The starting design is an antibody Fv that sits against a largely helical face of olivetolic acid cyclase from Cannabis sativa. All complexes described here are computer models, and the binding outcomes drawn from them are predictions, not measurements.

Target: MAVKHLIVLKFKDEITEAQKEEFFKTYVNLVNIIPAMKDVYWGKDVTQKNKEEGYTHIVEVTFESVETIQDYIIHPAHVGFGDVYRSFWEKLLIFDYTPRK

Starting design: VH: DVQLQESGPSLVKPSQTLSLTCSVTGDSITSFLWSWIRKFPGNRLEYMGYVLNPPYADYNPSLKSRISITRDTSKNQYYLDLNSVTTEDTATYYCANDGEGYWGQGTLVTVSA VL: DIVLTQSPATLSVTPGNSVSLSCRASQSIRDGLHWYQQKSHESPRLLIKFASESLSGIPSRFSGSGSGTDFTLSINSVETEDFGMYFCQQPFSWPFTFGGGTKLEIK

A model of the two together, with the target as the first chain:
């Protein structure tokens, strides 16, 4: 059963637009490296209905199952991404769900 | 399209450091994992390590701190240093973005007195 | 380390016939297996990624199957340019490892 892994983020104020682009380009590229990641999309909040919360960007990753999320979490490329880029974000909201109609 | 090219010495003496350069064109090295892989005589392949972004690199434990992989984003190059080489380090060395399937042509390095 | 065991070590085939190459992992790697071809004096070429994913520019006669520990590369109607070495490689768990290879040769 496919699972969507959503990451809603707020960057620290000092992070530049160029650094944000580096962040997302690097993250999206993990799909070519980490077997568990089946697809990745990201975007900037276009309606800003919750702007006082400060979140500005979202990432959506597709996994084949809840179990494969653990394979992603422990993968060295994911660990390395976190080591390099965790200083960029102020906070994250993470939500994993199985899509229903 | 992405191209990778290895450069460096083809002959290194035992106990010296083997240093190779990978030059990358067609994409920026800031966005992928960039690796070194070697092929020994007899067709055995070994994944040596990779670099993601400074300072992050990860190395095969078989190389026991002898290895360093670094990069220079301004030159779009990344590097292999392998310390204290012996004749067992004789191999063809490849730089690669192996997840995308881009490999250099390989460079044979012989370790010999 | 995850050991990848390829069999057979050498496979002799007449062009036009179909073959299957085996790669077995020492523990489950799910679909985390790549197949490479390496001809004499060439760099490796990625044929199949993540067990079964086709790549642009690779002939459709190449296909991959399997998951967990048992993986197969299939070549339908082998052509003369297909002779050479075939390696499996796992990008699933560090350190990443390669199989010992299968030599595909003309019968």
């Amino acid at each position: 059963m496919a699972v969507k892994h959503l990451i809603v983020l707020k960057f620290k104020d000092e992070i530049t637009e160029a650094q944000k682009e580096e962040f997302f380009k690097t993250y999206v590229n993990l799909v070519n490296i980490i077997p568990a990641m089946k697809d990745v999309y990201w975007g900037k909040d276009v309606t800003q209905k919750n702007k006082e919360e400060g979140y500005t960007h979202i990432v959506e990753v597709t996994f084949e199952s809840v179990e494969t999320i653990q394979d992603y979490i422990i993968h060295p490329a994911h660990v390395g991404f976190g080591d390099v880029y965790r200083s960029f974000w102020e906070k994250l909201l993470i939500f994993d769900y199985t899509p229903r109609k | 399209d992405v191209q990778l090219q290895e450069s460096g010495p083809s002959l290194v003496k035992p106990s010296q450091t083997l240093s190779l350069t990978c030059s990358v064109t067609g994409d920026s090295i800031t966005s992928f994992l960039w690796s070194w892989i070697r092929k020994f005589p007899g067709n055995r392949l070994e994944y040596m390590g990779y670099v993601l972004n400074p300072p992050y690199a990860d190395y095969n434990p078989s190389l026991k701190s002898r290895i360093s992989i670094t990069r220079d984003t301004s030159k779009n190059q990344y590097y292999l240093d392998l310390n204290s080489v012996t004749t067992e380090d004789t191999a063809t060395y490849y730089c690669a973005n192996d997840g995308e399937g881009y490999w250099g042509q390989g460079t044979l390095v012989t370790v010999s007195a | 380390d995850i050991v990848l065991t390829q069999s057979p070590a050498t496979l002799s085939v007449t062009p036009g016939n179909s073959v299957s190459l085996s790669c077995r992992a020492s523990q489950s790697i799910r679909d985390g297996l790549h197949w490479y071809q390496q001809k004499s004096h060439e760099s490796p070429r990625l044929l199949i990624k993540f067990a079964s994913e086709s790549l642009s520019g690779i002939p459709s006669r190449f296909s991959g199957s399997g998951s967990g520990t048992d993986f197969t590369l299939s070549i339908n109607s082998v052509e003369t340019e297909d002779f050479g070495m075939y390696f499996c490689q796992q990008p699933f768990s560090w350190p990443f490892t390669f199989g010992g290879g299968t030599k595909l040769e003309i019968k």

Binder residues carry H: for the heavy chain or L: for the light chain, and target residues have no prefix. Numbering is sequential along each chain.

CDR-H1 lies along Lys25, Asn29 and Ile33, while CDR-H2 reaches Glu22 and the helix around Gly80. CDR-L1 forms salt bridges with Asp71 and Lys38, CDR-L2 covers the stretch from Asn32 to Pro35, and CDR-L3 meets Asp71, His75 and Pro76. Each variant is built on and compared with the baseline, the best design so far, and its substitutions are kept only if it becomes the new baseline.

Does the H:F32G/H:L33Y/H:D58L variant still hold onto the target as well as before? At the start, H:Phe32 rests on Asn29 and H:Leu33 on Ile33, while H:Asp58 in CDR-H2 grazes Pro76.

Result: Yes, and it is predicted to hold far better, becoming the baseline. H:Gly32 makes a backbone hydrogen bond to Thr26. H:Tyr33 fits against Thr26, Leu30, Ile33 and Ala77 and hydrogen-bonds to the Ala77 backbone, while H:Leu58 covers Pro76. The added nonpolar contact and hydrogen bonds probably outweigh losses such as the bond from H:Asn53 to Tyr85, though no single substitution can be credited.

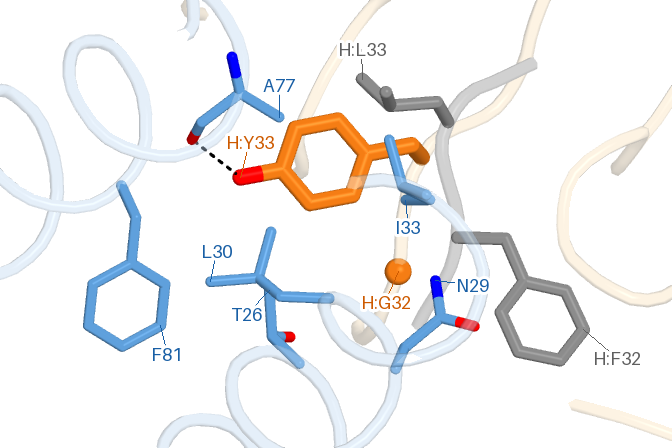
H:L33Y and H:F32G near Thr26, Asn29, Leu30, Ile33 and Ala77, with old side chains gray, new ones orange and target residues blue. Here and below, any dashes link polar atoms that lie close in one sampled model; only those that persist from model to model count as bonds in the text.

Gain, loss or no change from H:Y50W/L:D31V/L:F96M? H:Tyr50 in CDR-H2 hydrogen-bonds to the Pro76 backbone, L:Asp31 in CDR-L1 pairs with Lys38, and L:Phe96 in CDR-L3 lies against His75 and Pro76.

Result: A predicted loss. H:Trp50 contacts Pro76 and Ala77 without the hydrogen bond, L:Val31 only brushes Pro35 and Lys38, and L:Met96 hardly reaches His75. The new contact probably cannot repay the lost polar interactions and aromatic packing.

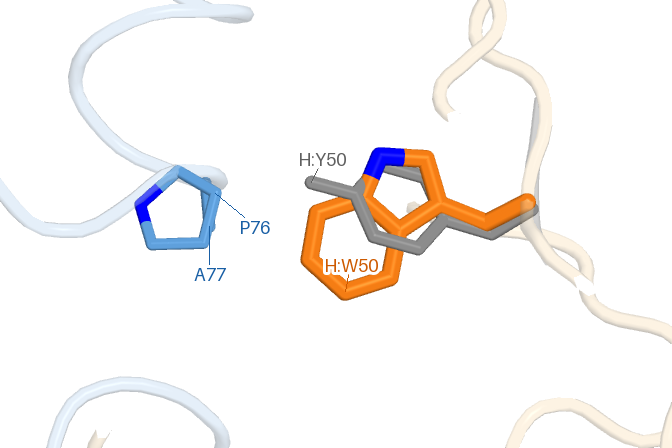
H:Y50W beside Pro76 and Ala77.

Does H:L52V disrupt the binder's association with the target? H:Leu52 in CDR-H2 leans on Val84.

Result: Yes, predicted association is severely disrupted, and the model finds no reliable placement for the binder. Valine is shorter and branches nearer the backbone, so it may fail to reach this hydrophobic spot.

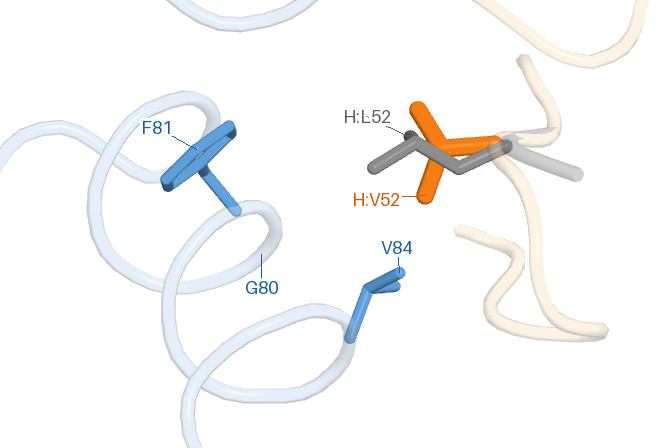
H:L52V near Gly80, Phe81 and Val84.

Is the interaction with the target likely to be reinforced by L:R30Y? L:Arg30 in CDR-L1 lies along Thr68 and Asp71, forming a salt bridge with the latter.

Result: No, it is predicted to be badly undermined. The binding geometry becomes uncertain, plausibly because a neutral ring cannot replace the positive charge facing Asp71.

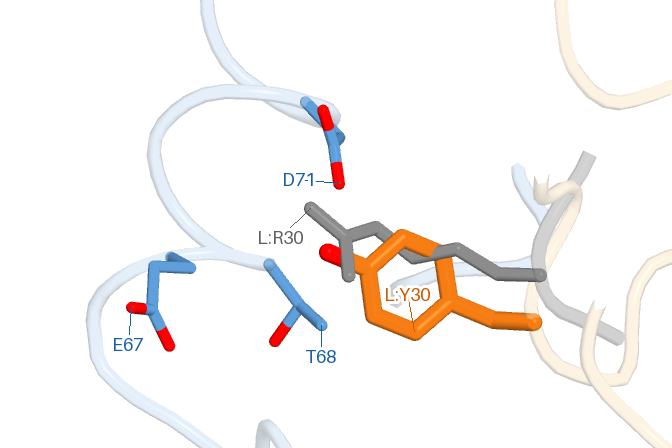
L:R30Y near Glu67, Thr68 and Asp71.

Could L:F92L weaken the interaction with the target? L:Phe92 in CDR-L3 touches Pro35 and Asp71.

Result: Yes, it is expected to weaken it greatly. L:Leu92 keeps Pro35 but loses Asp71, and L:Phe50 slips off Ile33. Leucine seems too small to span the surface the ring covers.

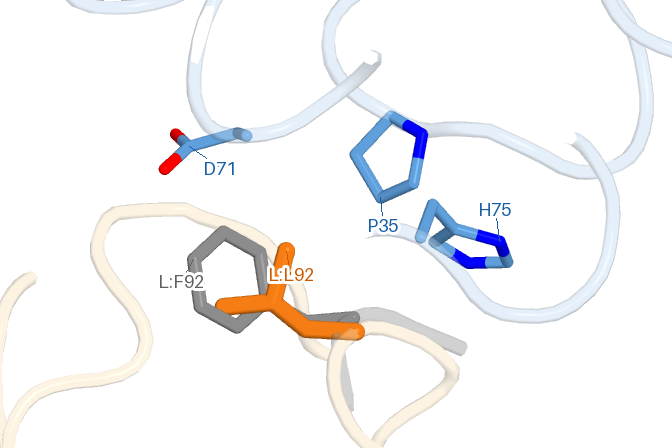
L:F92L among Pro35, Asp71 and His75.

Does the L:F50L variant still hold onto the target as well as before? L:Phe50 in CDR-L2 spreads across Asn32, Ile33, Ile34 and Pro35.

Result: No, it is predicted to hold on less well. L:Leu50 retains only Pro35, and H:Tyr33, H:Tyr56 and L:Phe92 also lose some contact. A broad, flat ring probably suits this junction of helix and loop better than a branched side chain.

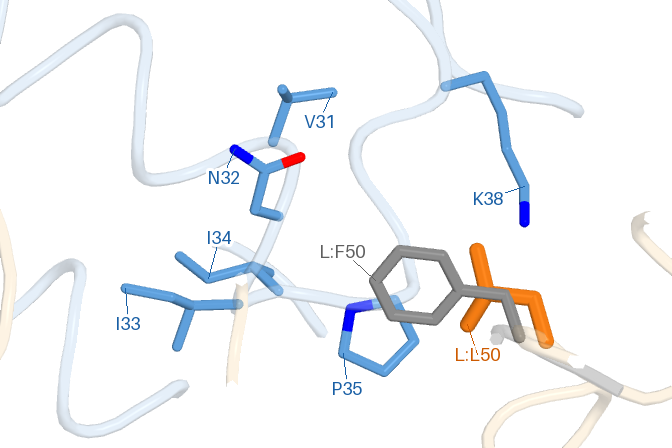
L:F50L beside Asn32, Ile33, Ile34 and Pro35.

Gain, loss or no change from H:G99P/L:R30I? H:Gly99 in CDR-H3 skims Asn32 and Ile33, while L:Arg30 contacts Thr68 and pairs with Asp71.

Result: A large predicted loss, with no dependable model of the complex. Isoleucine cannot form the salt bridge, and proline may distort CDR-H3, but their effects cannot be separated.

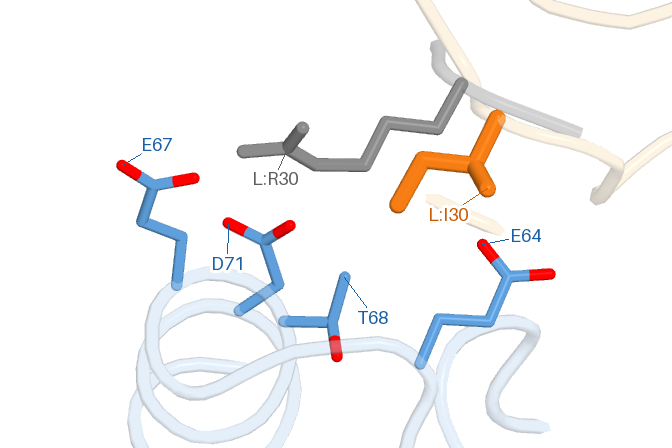
L:R30I near Glu64, Glu67, Thr68 and Asp71.

Does H:G32S/H:Y50V disrupt association with the target? The H:Gly32 backbone hydrogen-bonds to Thr26, and H:Tyr50 bonds to the backbone of Pro76.

Result: Yes, computed association is heavily disrupted, and the binder's position is left unresolved. Valine lacks tyrosine's reach and hydroxyl, while serine may restrict a backbone shape that glycine allows. Either could be responsible.

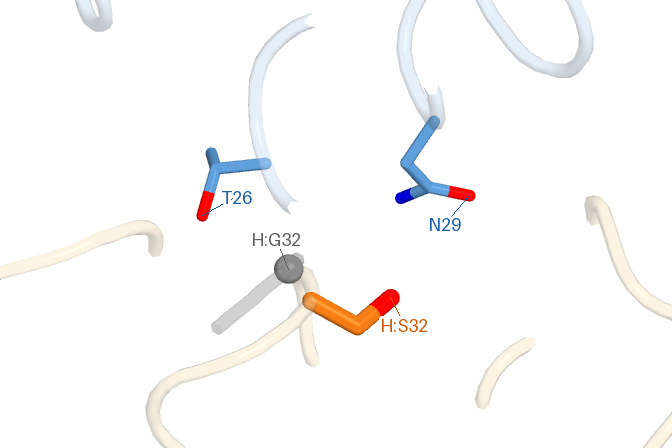
H:G32S near Thr26 and Asn29, with the variant overlaid on the baseline's pose.

Is the interaction likely to be reinforced by H:T30R/H:E100G? H:Thr30 in CDR-H1 lightly touches Glu22, Thr26 and Tyr85, while H:Glu100 in CDR-H3 rests on Asn29 and hydrogen-bonds to Asn32.

Result: No, predicted binding is left about as it is, and the baseline stays. H:Arg30 makes the same glancing contacts, and H:Gly100 has no lasting ones. The glutamate may contribute little, unless the substitutions offset each other.

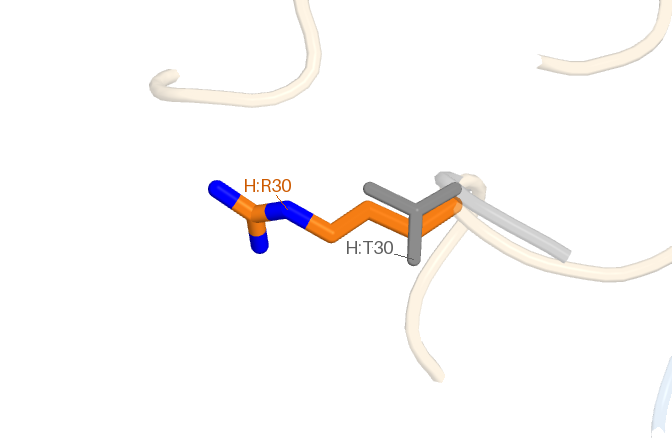
H:T30R, with no target residue close enough to be drawn.

Could H:D27N/H:E100D/L:R30S weaken the interaction? H:Asp27 in CDR-H1 forms a salt bridge with Lys25, H:Glu100 meets Asn29 and Asn32, and L:Arg30 engages Thr68 and Asp71.

Result: Yes, the modelled interaction is far weaker. H:Asn27 and L:Ser30 lose steady contact with the target, and the shorter H:Asp100 only grazes Asn29 and Asn32. Losing the salt bridges is the likeliest cause.

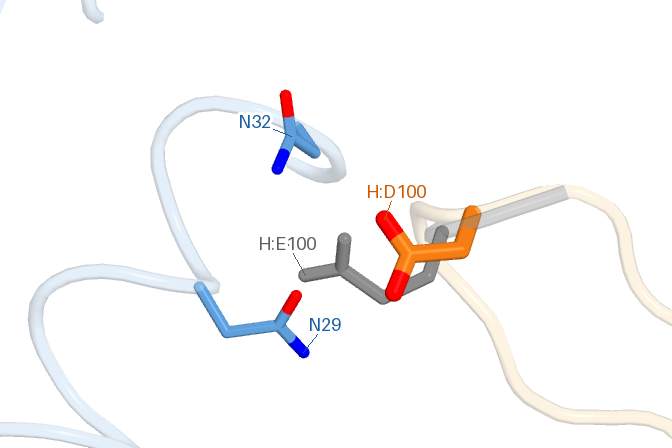
H:E100D beside Asn29 and Asn32.

Does the H:S31A variant still hold onto the target as well as before? H:Ser31 in CDR-H1 sits against Lys25.

Result: Yes, about as well by prediction, so the baseline is unchanged. H:Ala31 touches Glu22 as well as Lys25, while H:Tyr50 loses its hydrogen bond to Pro76. The serine hydroxyl appears dispensable.

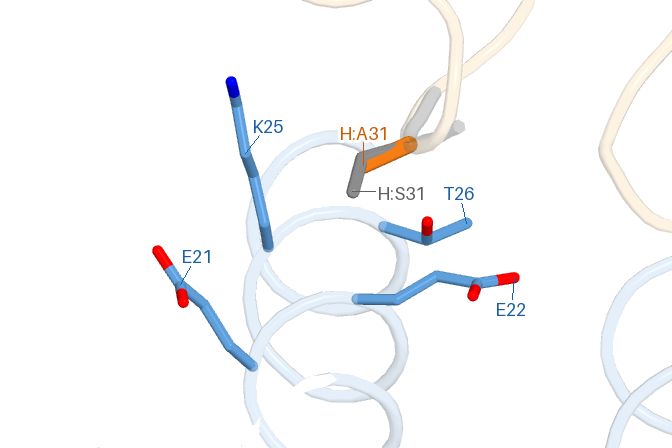
H:S31A near Glu21, Glu22, Lys25 and Thr26.

Gain, loss or no change from H:Y56R/H:L58Q? In CDR-H2, H:Tyr56 lies over Gly80, Asp83 and Val84, and H:Leu58 covers Pro76.

Result: A large computed loss, leaving no trustworthy binding geometry. Flexible polar side chains are probably poor replacements on this mostly nonpolar patch, even with Asp83 available to pair with arginine.

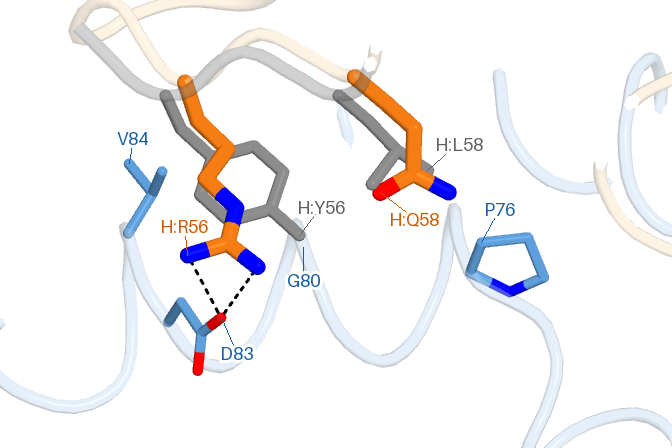
H:Y56R and H:L58Q near Pro76, Gly80, Asp83 and Val84.

Does L:R30L disrupt association with the target? The baseline's arginine runs along Thr68 and pairs its charge with Asp71.

Result: Yes, association is predicted to be strongly disrupted. L:Leu30 makes only marginal contact with Thr68 and Asp71. As with tyrosine, hydrophobic bulk seems unable to stand in for a long, positively charged side chain.

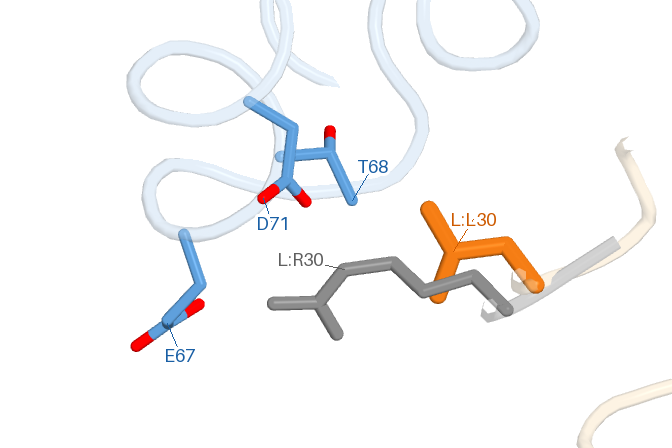
L:R30L near Glu67, Thr68 and Asp71.

Is the interaction likely to be reinforced by H:N53G/L:E53Q? H:Asn53 in CDR-H2 hydrogen-bonds to Glu22, while L:Glu53 in CDR-L2 has no consistent target contact.

Result: Yes, it is predicted to be reinforced, and this variant becomes the baseline. H:Gly53 merely brushes Glu22, Val84 and Tyr85, L:Gln53 remains unengaged, and L:Pro91 loses contact with Pro35. These contacts do not explain the gain. A more pliable loop or the removal of a negative charge might contribute.

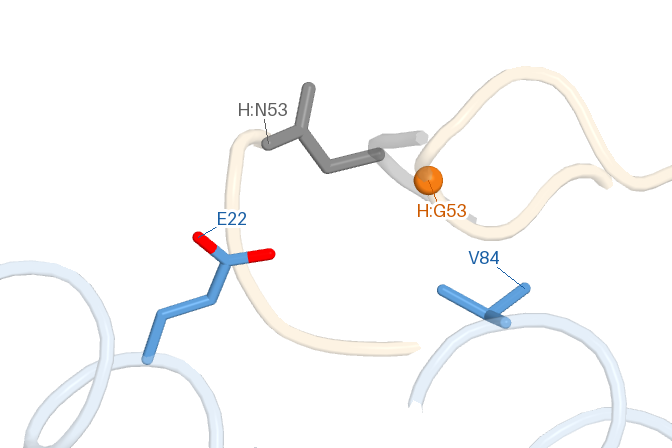
H:N53G near Glu22 and Val84.

Could L:F50L weaken the interaction on this new baseline? L:Phe50 still covers Asn32 through Pro35.

Result: Yes, and the predicted weakening is large this time. L:Leu50 again keeps only Pro35. H:Glu100 gains a hydrogen bond to Asn29 and L:Pro91 returns to Pro35, but these apparently cannot make up for the ring's coverage.

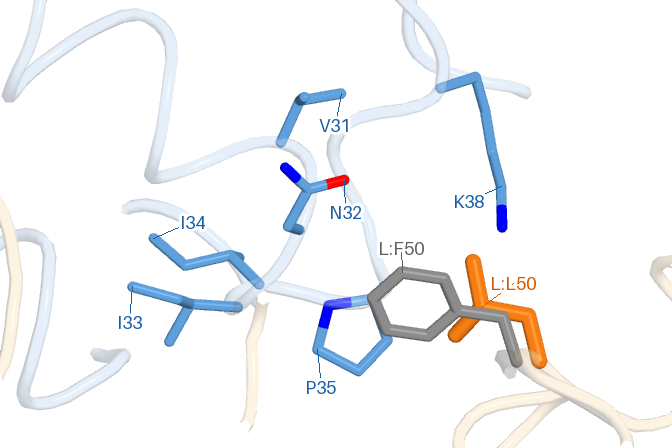
L:F50L with the target stretch from Val31 to Pro35, and Lys38.

Does the H:P55R variant still hold onto the target as well as before? H:Pro55 in CDR-H2 has no stable contact with it.

Result: Yes, and it is expected to hold even better, so it becomes the baseline. H:Arg55 has no stable contact either, although H:Thr30 now settles against Glu22. The benefit may be indirect, through loop shape or longer-range attraction to acidic target residues.

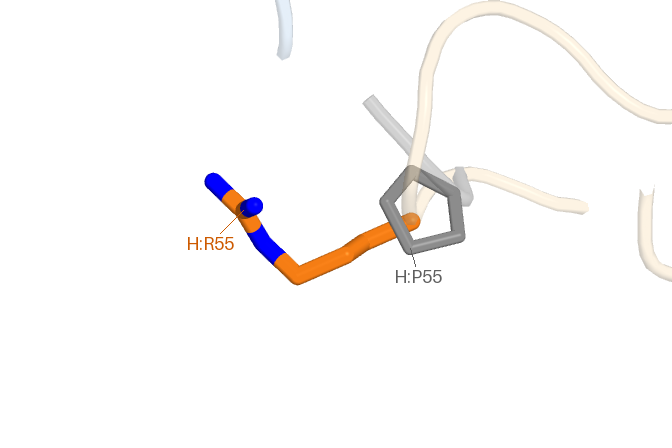
H:P55R, with no target residue near enough to show.

Gain, loss or no change from H:T30R/H:G32Y/L:D31N? H:Thr30 touches Glu22, the H:Gly32 backbone bonds to Thr26, and L:Asp31 forms a salt bridge with Lys38.

Result: A predicted loss. H:Arg30 keeps Glu22, and H:Tyr32 keeps the backbone bond while adding contact with Lys25 and Asn29. However, H:Ser31 loses Lys25, and L:Asn31 only skims Pro35 and Lys38. The missing salt bridge is a plausible cause, as it is with L:D31V, though crowding in CDR-H1 may also matter.

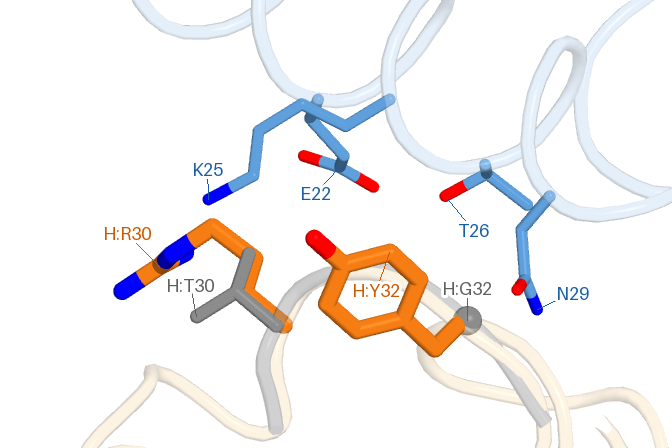
H:G32Y and H:T30R near Glu22, Lys25, Thr26 and Asn29.

Does H:G32T/L:F92W disrupt association with the target? H:Gly32 bonds to Thr26 through its backbone, and L:Phe92 spans Pro35 and Asp71.

Result: Yes, modelled association is greatly disrupted. Both new residues preserve those contacts, and H:Thr32 adds Lys25 and Asn29. Elsewhere, H:Thr30 loses Glu22, H:Leu52 loses Gly80, and H:Glu100 loses its hydrogen bond to Asn32. Extra bulk at either site may shift the binder enough to loosen the wider interface.

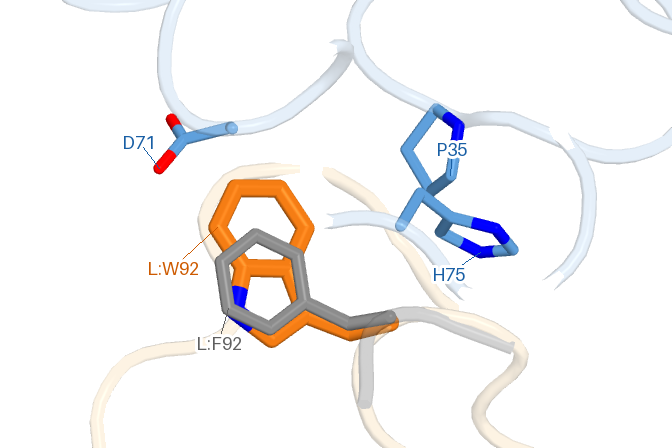
L:F92W among Pro35, Asp71 and His75.

The best design overall carries H:F32G/H:L33Y/H:N53G/H:P55R/H:D58L/L:E53Q. It is predicted to bind far better than the starting design, and its interface is modelled with confidence.

Final design: VH: DVQLQESGPSLVKPSQTLSLTCSVTGDSITSGYWSWIRKFPGNRLEYMGYVLGPRYALYNPSLKSRISITRDTSKNQYYLDLNSVTTEDTATYYCANDGEGYWGQGTLVTVSA VL: DIVLTQSPATLSVTPGNSVSLSCRASQSIRDGLHWYQQKSHESPRLLIKFASQSLSGIPSRFSGSGSGTDFTLSINSVETEDFGMYFCQQPFSWPFTFGGGTKLEIK

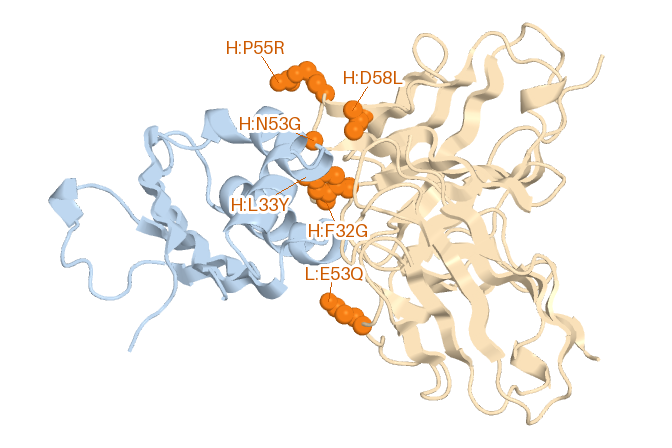
The whole final complex, with the target pale blue, the binder pale orange and side chains that differ from the start as orange spheres.

For this target, the predictions favor broad aromatic and aliphatic packing supported by matched charges. The clearest evidence comes from single substitutions, which support arginine at L:30 facing Asp71, phenylalanine at L:50 across Asn32 to Pro35, phenylalanine at L:92 between Pro35 and Asp71, and leucine at H:52 against Val84. Arginine is also preferred to proline at H:55, despite having no steady partner.

Evidence from grouped substitutions is less specific. It favors glycine at H:32, tyrosine at H:33 reaching Leu30, Ile33 and Ala77, and leucine at H:58 on Pro76, as well as H:Gly53 together with L:Gln53. It also supports keeping the rings of H:Tyr50, H:Tyr56 and L:Phe96, and the aspartates at H:27 and L:31 that pair with Lys25 and Lys38. Positions H:30, H:31 and H:100 appear more tolerant.

The predictions argue against removing salt bridges, trimming the key hydrophobic side chains, or placing flexible polar residues over Pro76 and Val84. Added bulk also calls for caution, since a side chain that touches more of the target can come with a poorer fit elsewhere.